# Nanobody substitutions against a DUF2508 domain-containing protein

A tryptophan at the very end of the target chain marks this site on a DUF2508 domain-containing protein. It lies in a loop beside helices whose aromatic and aliphatic side chains are interspersed with lysines and glutamates. The binder is a nanobody (VHH) that meets this surface with all three of its binding loops, CDR1, CDR2 and CDR3. All structures and binding changes here are computed predictions, not laboratory observations.

Target sequence: MFFQKKGKLRKEYDDNLIVLLEKVKNEWLRQKRMVEQSVEPSQDVLCSLKIAEAKYFFLLKEAKRRPVKMEQW

Starting nanobody: EVQLVESGGGLVQAGGSLRLSCAASGFIFSISVMGWYRQAPGKQRVVVASIAMTGITIYPDSVKGRFTISRDNAKNTVYLQMNSLKPEDTAVYYCAKLDYGPDGFIIHWGQGTQVTVSS

A model of the two together, with the target as the first chain:
């Protein structure tokens, strides 16, 4: 029981991390494309992009500590 | 057109240091994810450093503590400082721009610069 429950929680955590990682990646990339299409993006827009990128990279570092296969970047 | 030009490679003795540079053009450098990869003879090209727009860096364990990636957005240049070099660091080093597309990501490569570490 204890080992089965512990292993199930670890798998659920890894699966949720993968889903969250994809979600934050897509939001980061959405904002990046908006900036690339802008002539002169505002400082607020650039700050939002920095935050979205940081969210993705923080989660990417956490995902690399897991036994989950990572896409090369 | 994305252009990446590496420089700074050469021959160095074990324990030595080298600094690689990569001049970039043809894209918005300041918001791009940049990296350094290496390819030893007969082996796959593998990442040795990456740096985000925010300056967050990622390194594999094999080079962590010895290699430092940095960027200068005013010069559109990314650097790789390599210290405590070992013969197993011998490889062609490639500057890379990482783009994410709808079906995964695309890596834009430079020409490469040879780094040779003698014992």
């Amino acid at each position: 029981m204890f080992f089965q429950k512990k292993g199930k929680l670890r798998k659920e955590y890894d699966d949720n991390l993968i889903v969250l990682l994809e979600k934050v990646k897509n939001e980061w990339l959405r904002q990046k494309r908006m900036v690339e299409q802008s002539v002169e993006p505002s400082q607020d827009v650039l700050c939002s992009l920095k935050i979205a990128e940081a969210k993705y990279f923080f989660l990417l570092k956490e995902a690399k500590r897991r036994p989950v296969k990572m896409e090369q970047w | 057109e994305v252009q990446l030009v590496e420089s700074g490679g050469g021959l160095v003795q074990a324990g030595g240091s080298l600094r690689l540079s990569c001049a970039a053009s043809g894209f918005i450098f300041s918001i791009s994810v940049m990296g350094w990869y290496r390819q030893a003879p007969g082996k796959q090209r593998v990442v040795v450093a990456s740096i985000a727009m925010t300056g967050i860096t990622i390194y594999p364990d094999s080079v962590k503590g010895r290699f430092t990636i940095s960027r200068d957005n005013a010069k559109n240049t990314v650097y790789l400082q390599m210290n405590s070099l070992k013969p197993e660091d011998t490889a062609v080093y490639y500057c890379a721009k990482l783009d994410y597309g709808p079906d995964g990501f695309i890596i834009h490569w430079g020409q490469g610069t040879q780094v040779t570490v003698s014992s």

Residues are numbered sequentially along each chain, not by an antibody scheme. Each mutant is built on the running best, initially the starting nanobody.

## 1. Histidine in place of Ile31

Ile31, in the binder's CDR1, rests against target Lys32, Val35, Glu36 and Leu49. The histidine variant is predicted to bind less tightly than the running best.

No reliable pose emerges, so its contacts are unknown. A polar ring probably suits the nonpolar surface of Val35 and Leu49 less well than isoleucine, which stays.

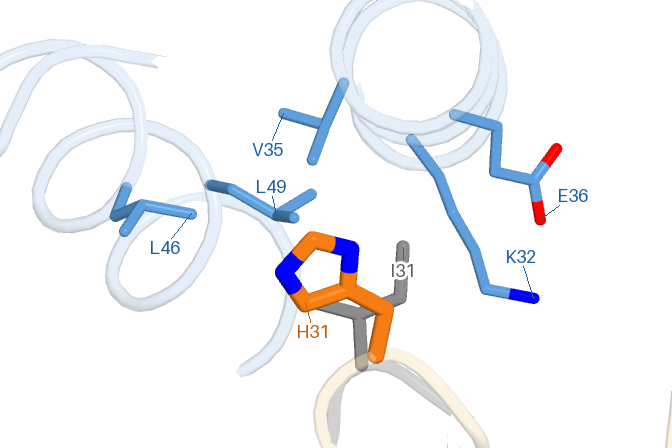
Histidine (orange) in place of Ile31 (gray), overlaid on the earlier design's pose, with target Lys32, Val35, Glu36, Leu46 and Leu49 in blue. Dashes in these pictures mark polar contacts in a single prediction; some don't hold up in repeat predictions, and the text doesn't count them.

## 2. Proline in place of Ser32

The binder's Ser32, also in CDR1, only grazes target Lys32. Benchmarked against the running best, the proline mutant ranks lower for predicted binding.

Its placement on the target is uncertain. Proline restricts the backbone and has no polar side chain to offer the lysine, and either could account for the loss. The substitution is dropped.

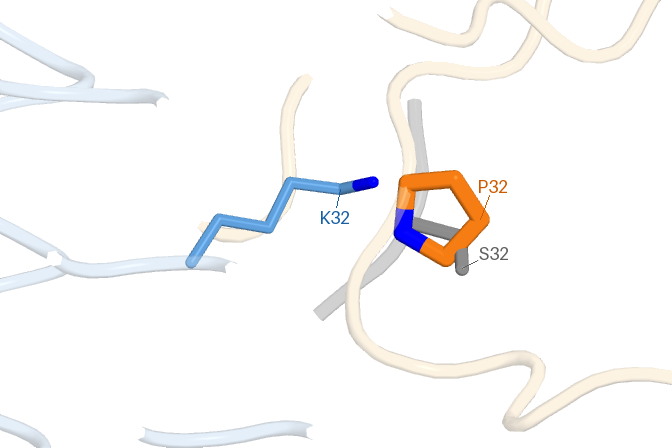
Proline in place of Ser32, shown with target Lys32.

## 3. Asparagine in place of Ser32

The same serine, with its glancing contact to target Lys32, now becomes asparagine. Swapping it in is expected to make the nanobody a stronger binder.

Asn32 forms a hydrogen bond to the lysine, probably because its amide reaches farther than the serine hydroxyl. The gain comes despite losses elsewhere: binder Asp99 gives up its salt bridge to that lysine, while binder Val33 and Phe105 lose touch with target Trp73 and Glu71, respectively. Asn32 is carried forward.

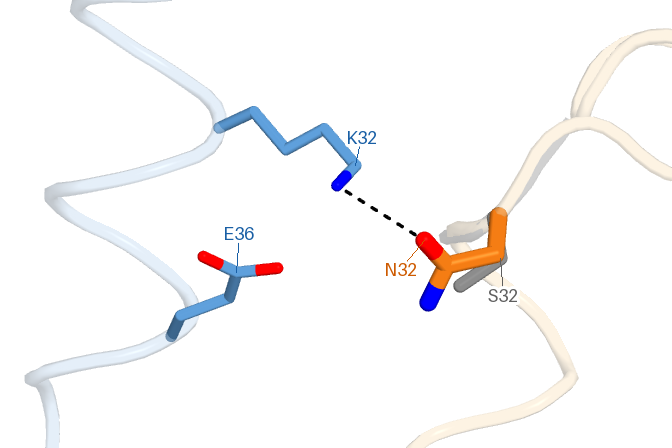
Asparagine in place of Ser32, with target Lys32 and Glu36.

## 4. Methionine in place of Ala52

Ala52, in the binder's CDR2, sits against the target helix at Glu53 and Phe57. The methionine variant is predicted to bind far less tightly than the running best.

It has no dependable pose. Alanine likely fits where the loop approaches the helix too closely to admit a long side chain, and it is retained.

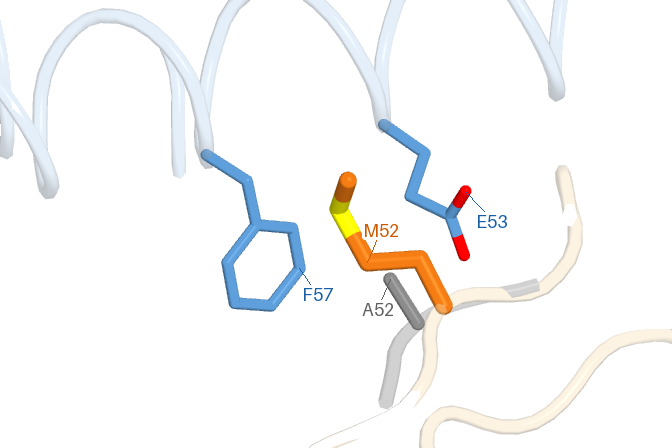
Methionine in place of Ala52, with target Glu53 and Phe57.

## 5. Alanine in place of Ile31

In the running best, binder Ile31 touches target Val35 and Leu49. Compared with that design, the alanine mutant ranks far lower for computed binding.

The complex cannot be modelled with confidence. A lone methyl group presumably falls short of the hydrophobic patch that isoleucine covers, so Ile31 stays.

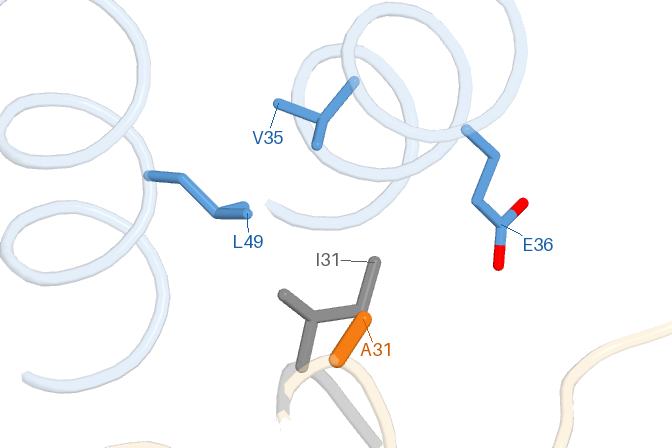
Alanine in place of Ile31, overlaid on the earlier design's pose, with target Val35, Glu36 and Leu49.

## 6. Valine in place of Ile31

Valine keeps the branching of binder Ile31, which contacts target Val35 and Leu49, but is one carbon smaller. The swap is predicted to leave a weaker binder.

Val31 still reaches Leu49 but no longer Val35, suggesting that isoleucine's extra carbon is needed to span the patch. New contacts elsewhere, from binder Ile56 to target Phe58 and from binder Tyr100 to target Lys25 and Tyr56, apparently do not compensate. The running best is unchanged.

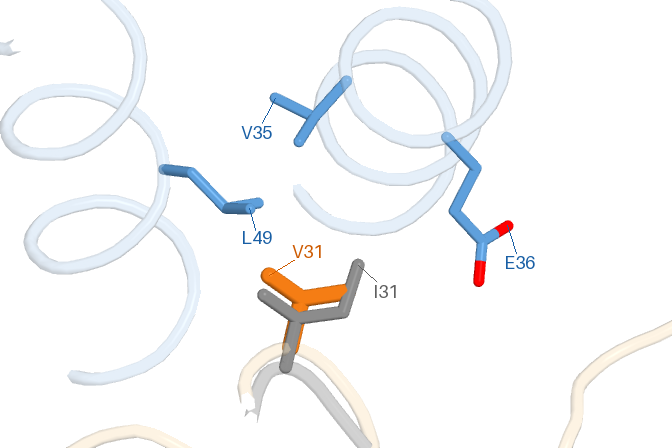
Valine in place of Ile31, with target Val35, Glu36 and Leu49.

## 7. Threonine in place of Ile58

Ile58, in the binder's CDR2, lies against target Phe57, Leu60, Lys61 and Lys64. As modelled, the threonine variant binds less tightly than the running best.

Thr58 makes no lasting contact. Nearby, binder Ile56 leaves target Ala54, and the backbone of binder Thr57 loses its hydrogen bond to target Lys61. Although the other loops regain some contacts, threonine seems to surrender this position's packing without supplying an interaction of its own. It is not kept.

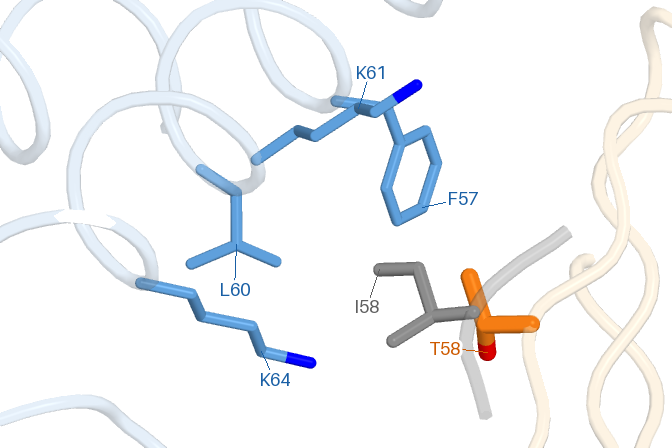
Threonine in place of Ile58, with target Phe57, Leu60, Lys61 and Lys64.

## 8. Tyrosine in place of Thr54

The binder's Thr54, in CDR2, touches target Lys50 and hydrogen-bonds to target Glu53 through both backbone and side chain. Set against the running best, the tyrosine mutant ranks far lower for predicted binding.

No trustworthy pose is found. The large ring may crowd the helix and pull the loop's backbone away from Glu53. Tyrosine is discarded.

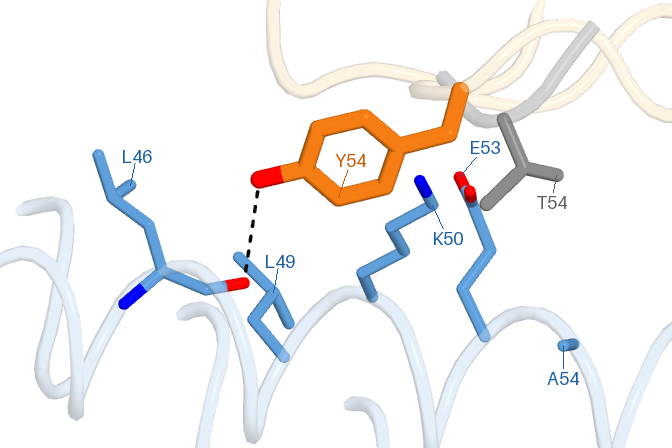
Tyrosine in place of Thr54, with target Leu46, Leu49, Lys50, Glu53 and Ala54.

## 9. Proline in place of Ile58

Proline replaces the binder isoleucine that leans on target Phe57, Leu60, Lys61 and Lys64. This exchange is expected to leave a much weaker binder.

Its bound arrangement is unresolved. Proline lacks a backbone NH and may distort this stretch of CDR2, including neighbouring Thr57, whose backbone bonds to target Lys61. The running best stands.

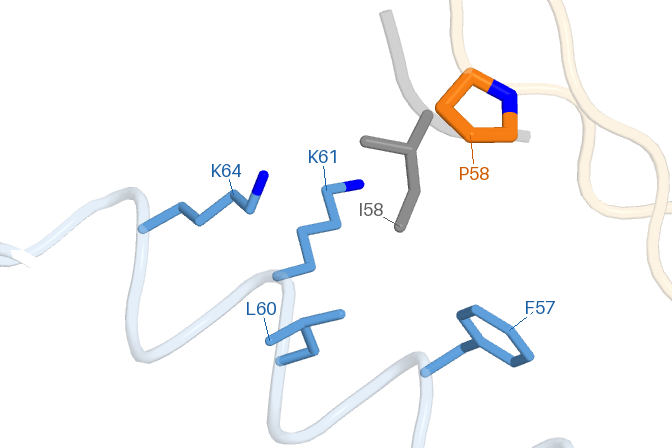
Proline in place of Ile58, with target Phe57, Leu60, Lys61 and Lys64.

## 10. Tyrosine in place of Ile31

This substitution puts a large aromatic ring where binder Ile31 meets target Val35 and Leu49. The variant is predicted to bind far less tightly than the running best.

Without a reliable pose the cause is uncertain, but the ring is plausibly too bulky. Together with histidine, alanine and valine, it suggests a spot matched to the size and shape of isoleucine, which remains.

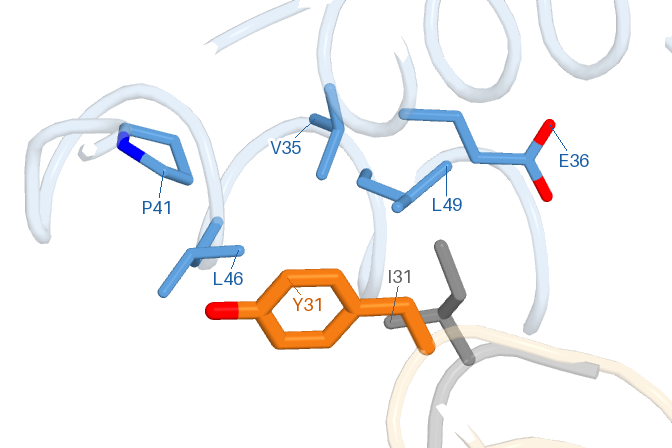
Tyrosine in place of Ile31, with target Val35, Glu36, Pro41, Leu46 and Leu49.

## 11. Leucine in place of Ile56

Ile56, in the binder's CDR2, nestles against target Ala54 and Phe57. Benchmarked against the running best, the leucine mutant ranks lower for computed binding.

Leu56 touches the same residues, so the contacts do not explain the drop. Moving the branch point may subtly worsen the fit or alter the backbone's preferred shape. Ile56 is kept.

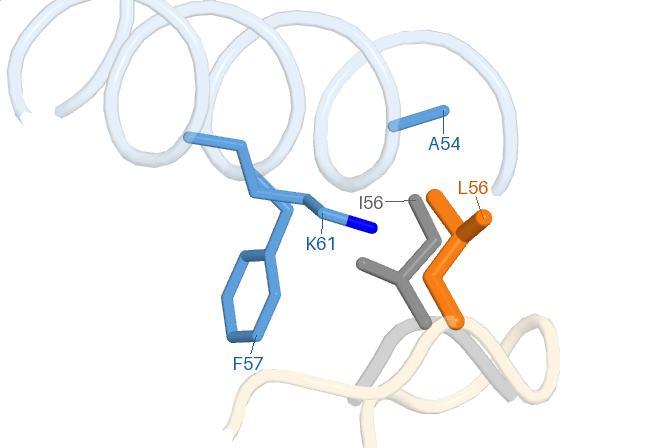
Leucine in place of Ile56, with target Ala54, Phe57 and Lys61.

## 12. Alanine in place of Thr54

Binder Thr54 contacts target Lys50 and bonds to target Glu53 through its backbone and its hydroxyl, a group alanine lacks. Swapping in alanine is predicted to give a stronger binder.

The binder's new Ala54 keeps the Lys50 contact and the backbone hydrogen bond. Binder Asp99 also regains its salt bridge to target Lys32, though it comes near the like charge of target Glu36. The hydroxyl appears dispensable, and given the tyrosine result, a small side chain probably helps the loop seat against the helix. Alanine joins Asn32 in the running best.

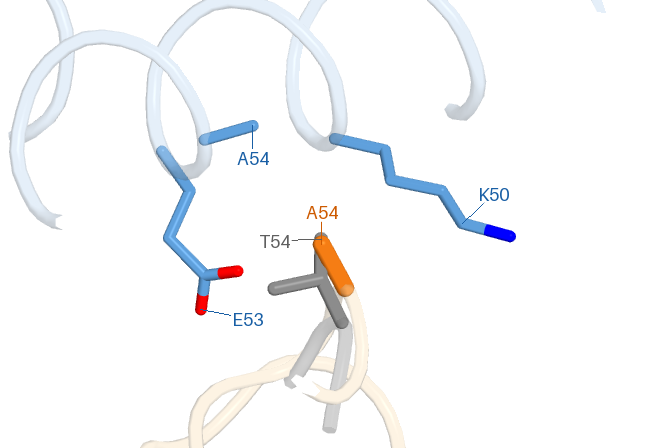
Alanine in place of Thr54, with target Lys50, Glu53 and Ala54.

## 13. Phenylalanine in place of Ser50

In the running best, Ser50 of the binder's CDR2 has no persistent contact with the target. The phenylalanine variant is predicted to bind about as tightly as that design.

Binder Phe50 and Ile58 both gain contact with target Trp73, while Ile58 loses target Lys64. There seems to be room for a ring, with gains and losses roughly cancelling. Ser50 stays.

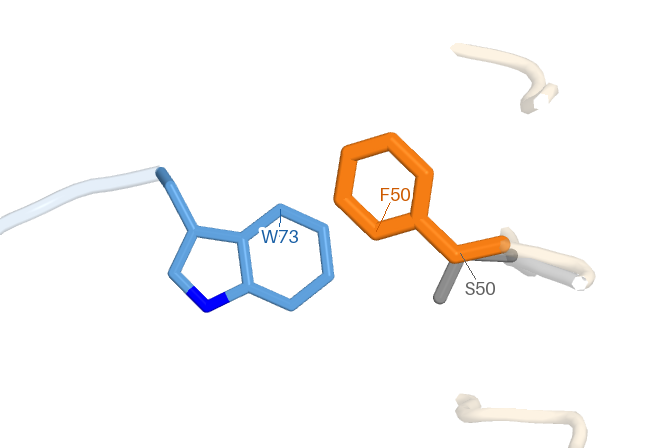
Phenylalanine in place of Ser50, with target Trp73.

## 14. Phenylalanine in place of Val33

Val33, in the binder's CDR1, sits among the target's aromatic Trp28, Phe57 and Trp73. Relative to the running best, the phenylalanine mutant ranks far lower for predicted binding.

It cannot be placed with confidence. Valine likely fills the available space already, so another ring would push the surfaces apart. Val33 is retained.

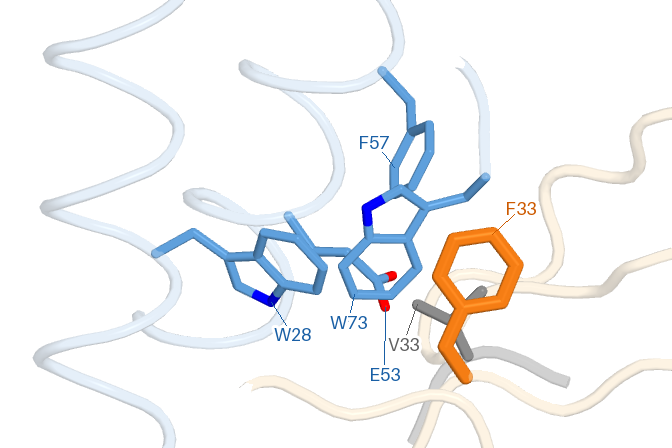
Phenylalanine in place of Val33, with target Trp28, Glu53, Phe57 and Trp73.

## 15. Aspartate in place of Ile58

A short, negatively charged side chain replaces binder Ile58, which contacts target Phe57, Leu60, Lys61 and Lys64. The swap is expected to make the nanobody a far stronger binder.

Asp58 trades that packing for a salt bridge with Lys64, and binder Asp99 gains one with target Arg33. Threonine also gives up the packing but is neutral, so the likely difference is a charge that complements this lysine-rich end of the helix. Asp58 is carried forward.

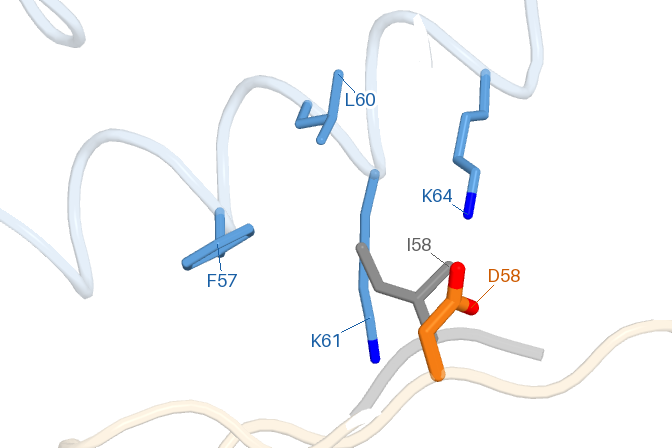
Aspartate in place of Ile58, with target Phe57, Leu60, Lys61 and Lys64.

## 16. Isoleucine in place of Phe105

Phe105, in the binder's CDR3, lies along the target's terminal Glu71, Gln72 and Trp73. The isoleucine variant is computed to bind about as tightly as the running best.

Ile105 has no stable contact, and binder Leu98 and Asp99 lose target Trp73 and Arg33, respectively. Gains may offset this: binder Ile28 meets target Glu36, binder Tyr100 meets target Phe57, and the backbone of binder Pro102 hydrogen-bonds to target Lys25. Phe105 stays.

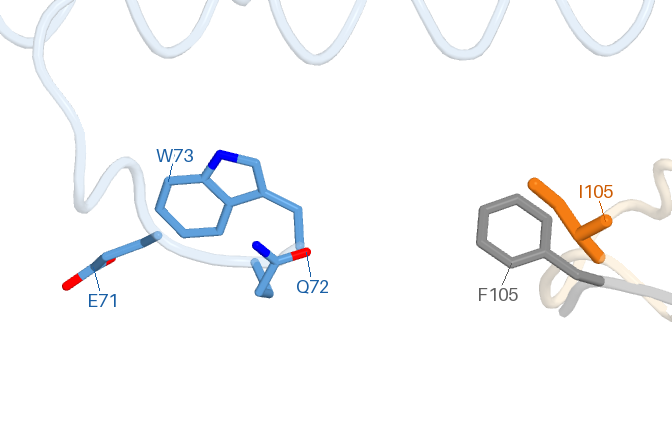
Isoleucine in place of Phe105, with target Glu71, Gln72 and Trp73.

## 17. Arginine in place of Gly101

Gly101, in the binder's CDR3, does not consistently touch the target. Benchmarked against the running best, the arginine mutant ranks about equally for predicted binding.

Binder Arg101 and Pro102 form backbone hydrogen bonds to target Lys25, while, among other shifts, binder Asp99 loses its salt bridge to target Lys32. The arginine side chain finds no partner, which may be why it brings no clear benefit. Gly101 is kept.

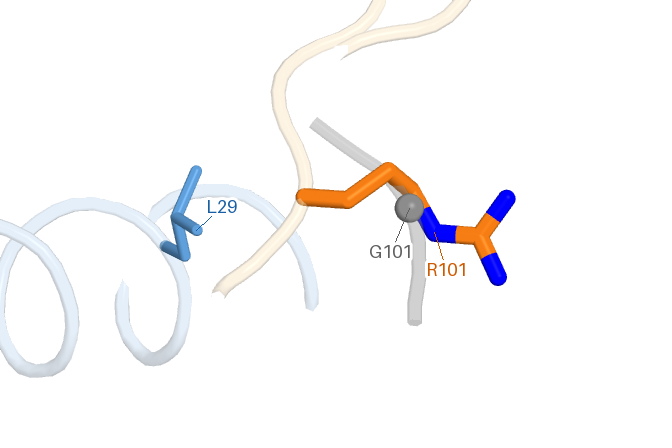
Arginine in place of Gly101, with target Leu29.

## The overall best design

Mutant 15 is the overall best, carrying asparagine in place of Ser32, alanine in place of Thr54 and aspartate in place of Ile58. It ranks far above the starting nanobody for predicted binding, and its interface is modelled with confidence.

Final sequence: EVQLVESGGGLVQAGGSLRLSCAASGFIFSINVMGWYRQAPGKQRVVVASIAMAGITDYPDSVKGRFTISRDNAKNTVYLQMNSLKPEDTAVYYCAKLDYGPDGFIIHWGQGTQVTVSS

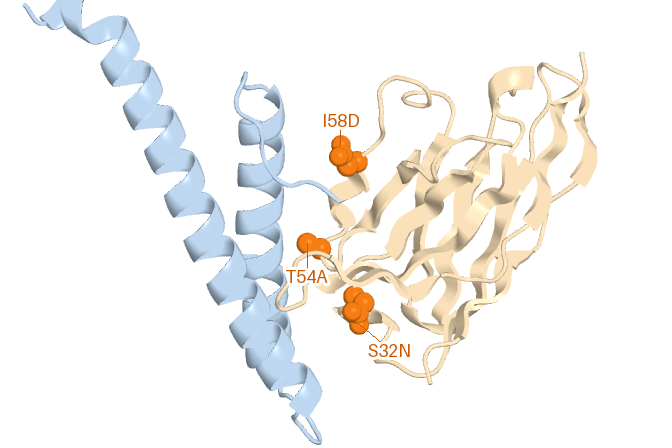
The whole final complex, with the target pale blue, the binder pale orange and the side chains that differ from the start as orange spheres.

## What this target wants from a binder

In CDR1, the predictions favor closely fitted aliphatic side chains: isoleucine at 31 across target Val35 and Leu49, and valine at 33 against target Trp28 and Phe57. Between them, asparagine at 32 supplies a hydrogen bond to target Lys32.

In CDR2, they favor small residues at 52 and 54, where the binder's backbone bonds to target Glu53, and isoleucine over leucine at 56. The largest predicted gain comes from aspartate at 58, opposite target Lys64.

In CDR3, Asp99 pairs with target Lys32 and Arg33, and Tyr100 lies against a surface that includes target Trp28, Leu29 and Tyr56, although neither position is varied here. The substitutions tried at binder positions 50, 101 and 105 make little predicted difference.

The predictions disfavor bulky side chains at binder positions 33, 52 and 54, rings or shorter side chains at 31, proline at 32 or 58, and giving up the packing at 58 without a complementary charge in return.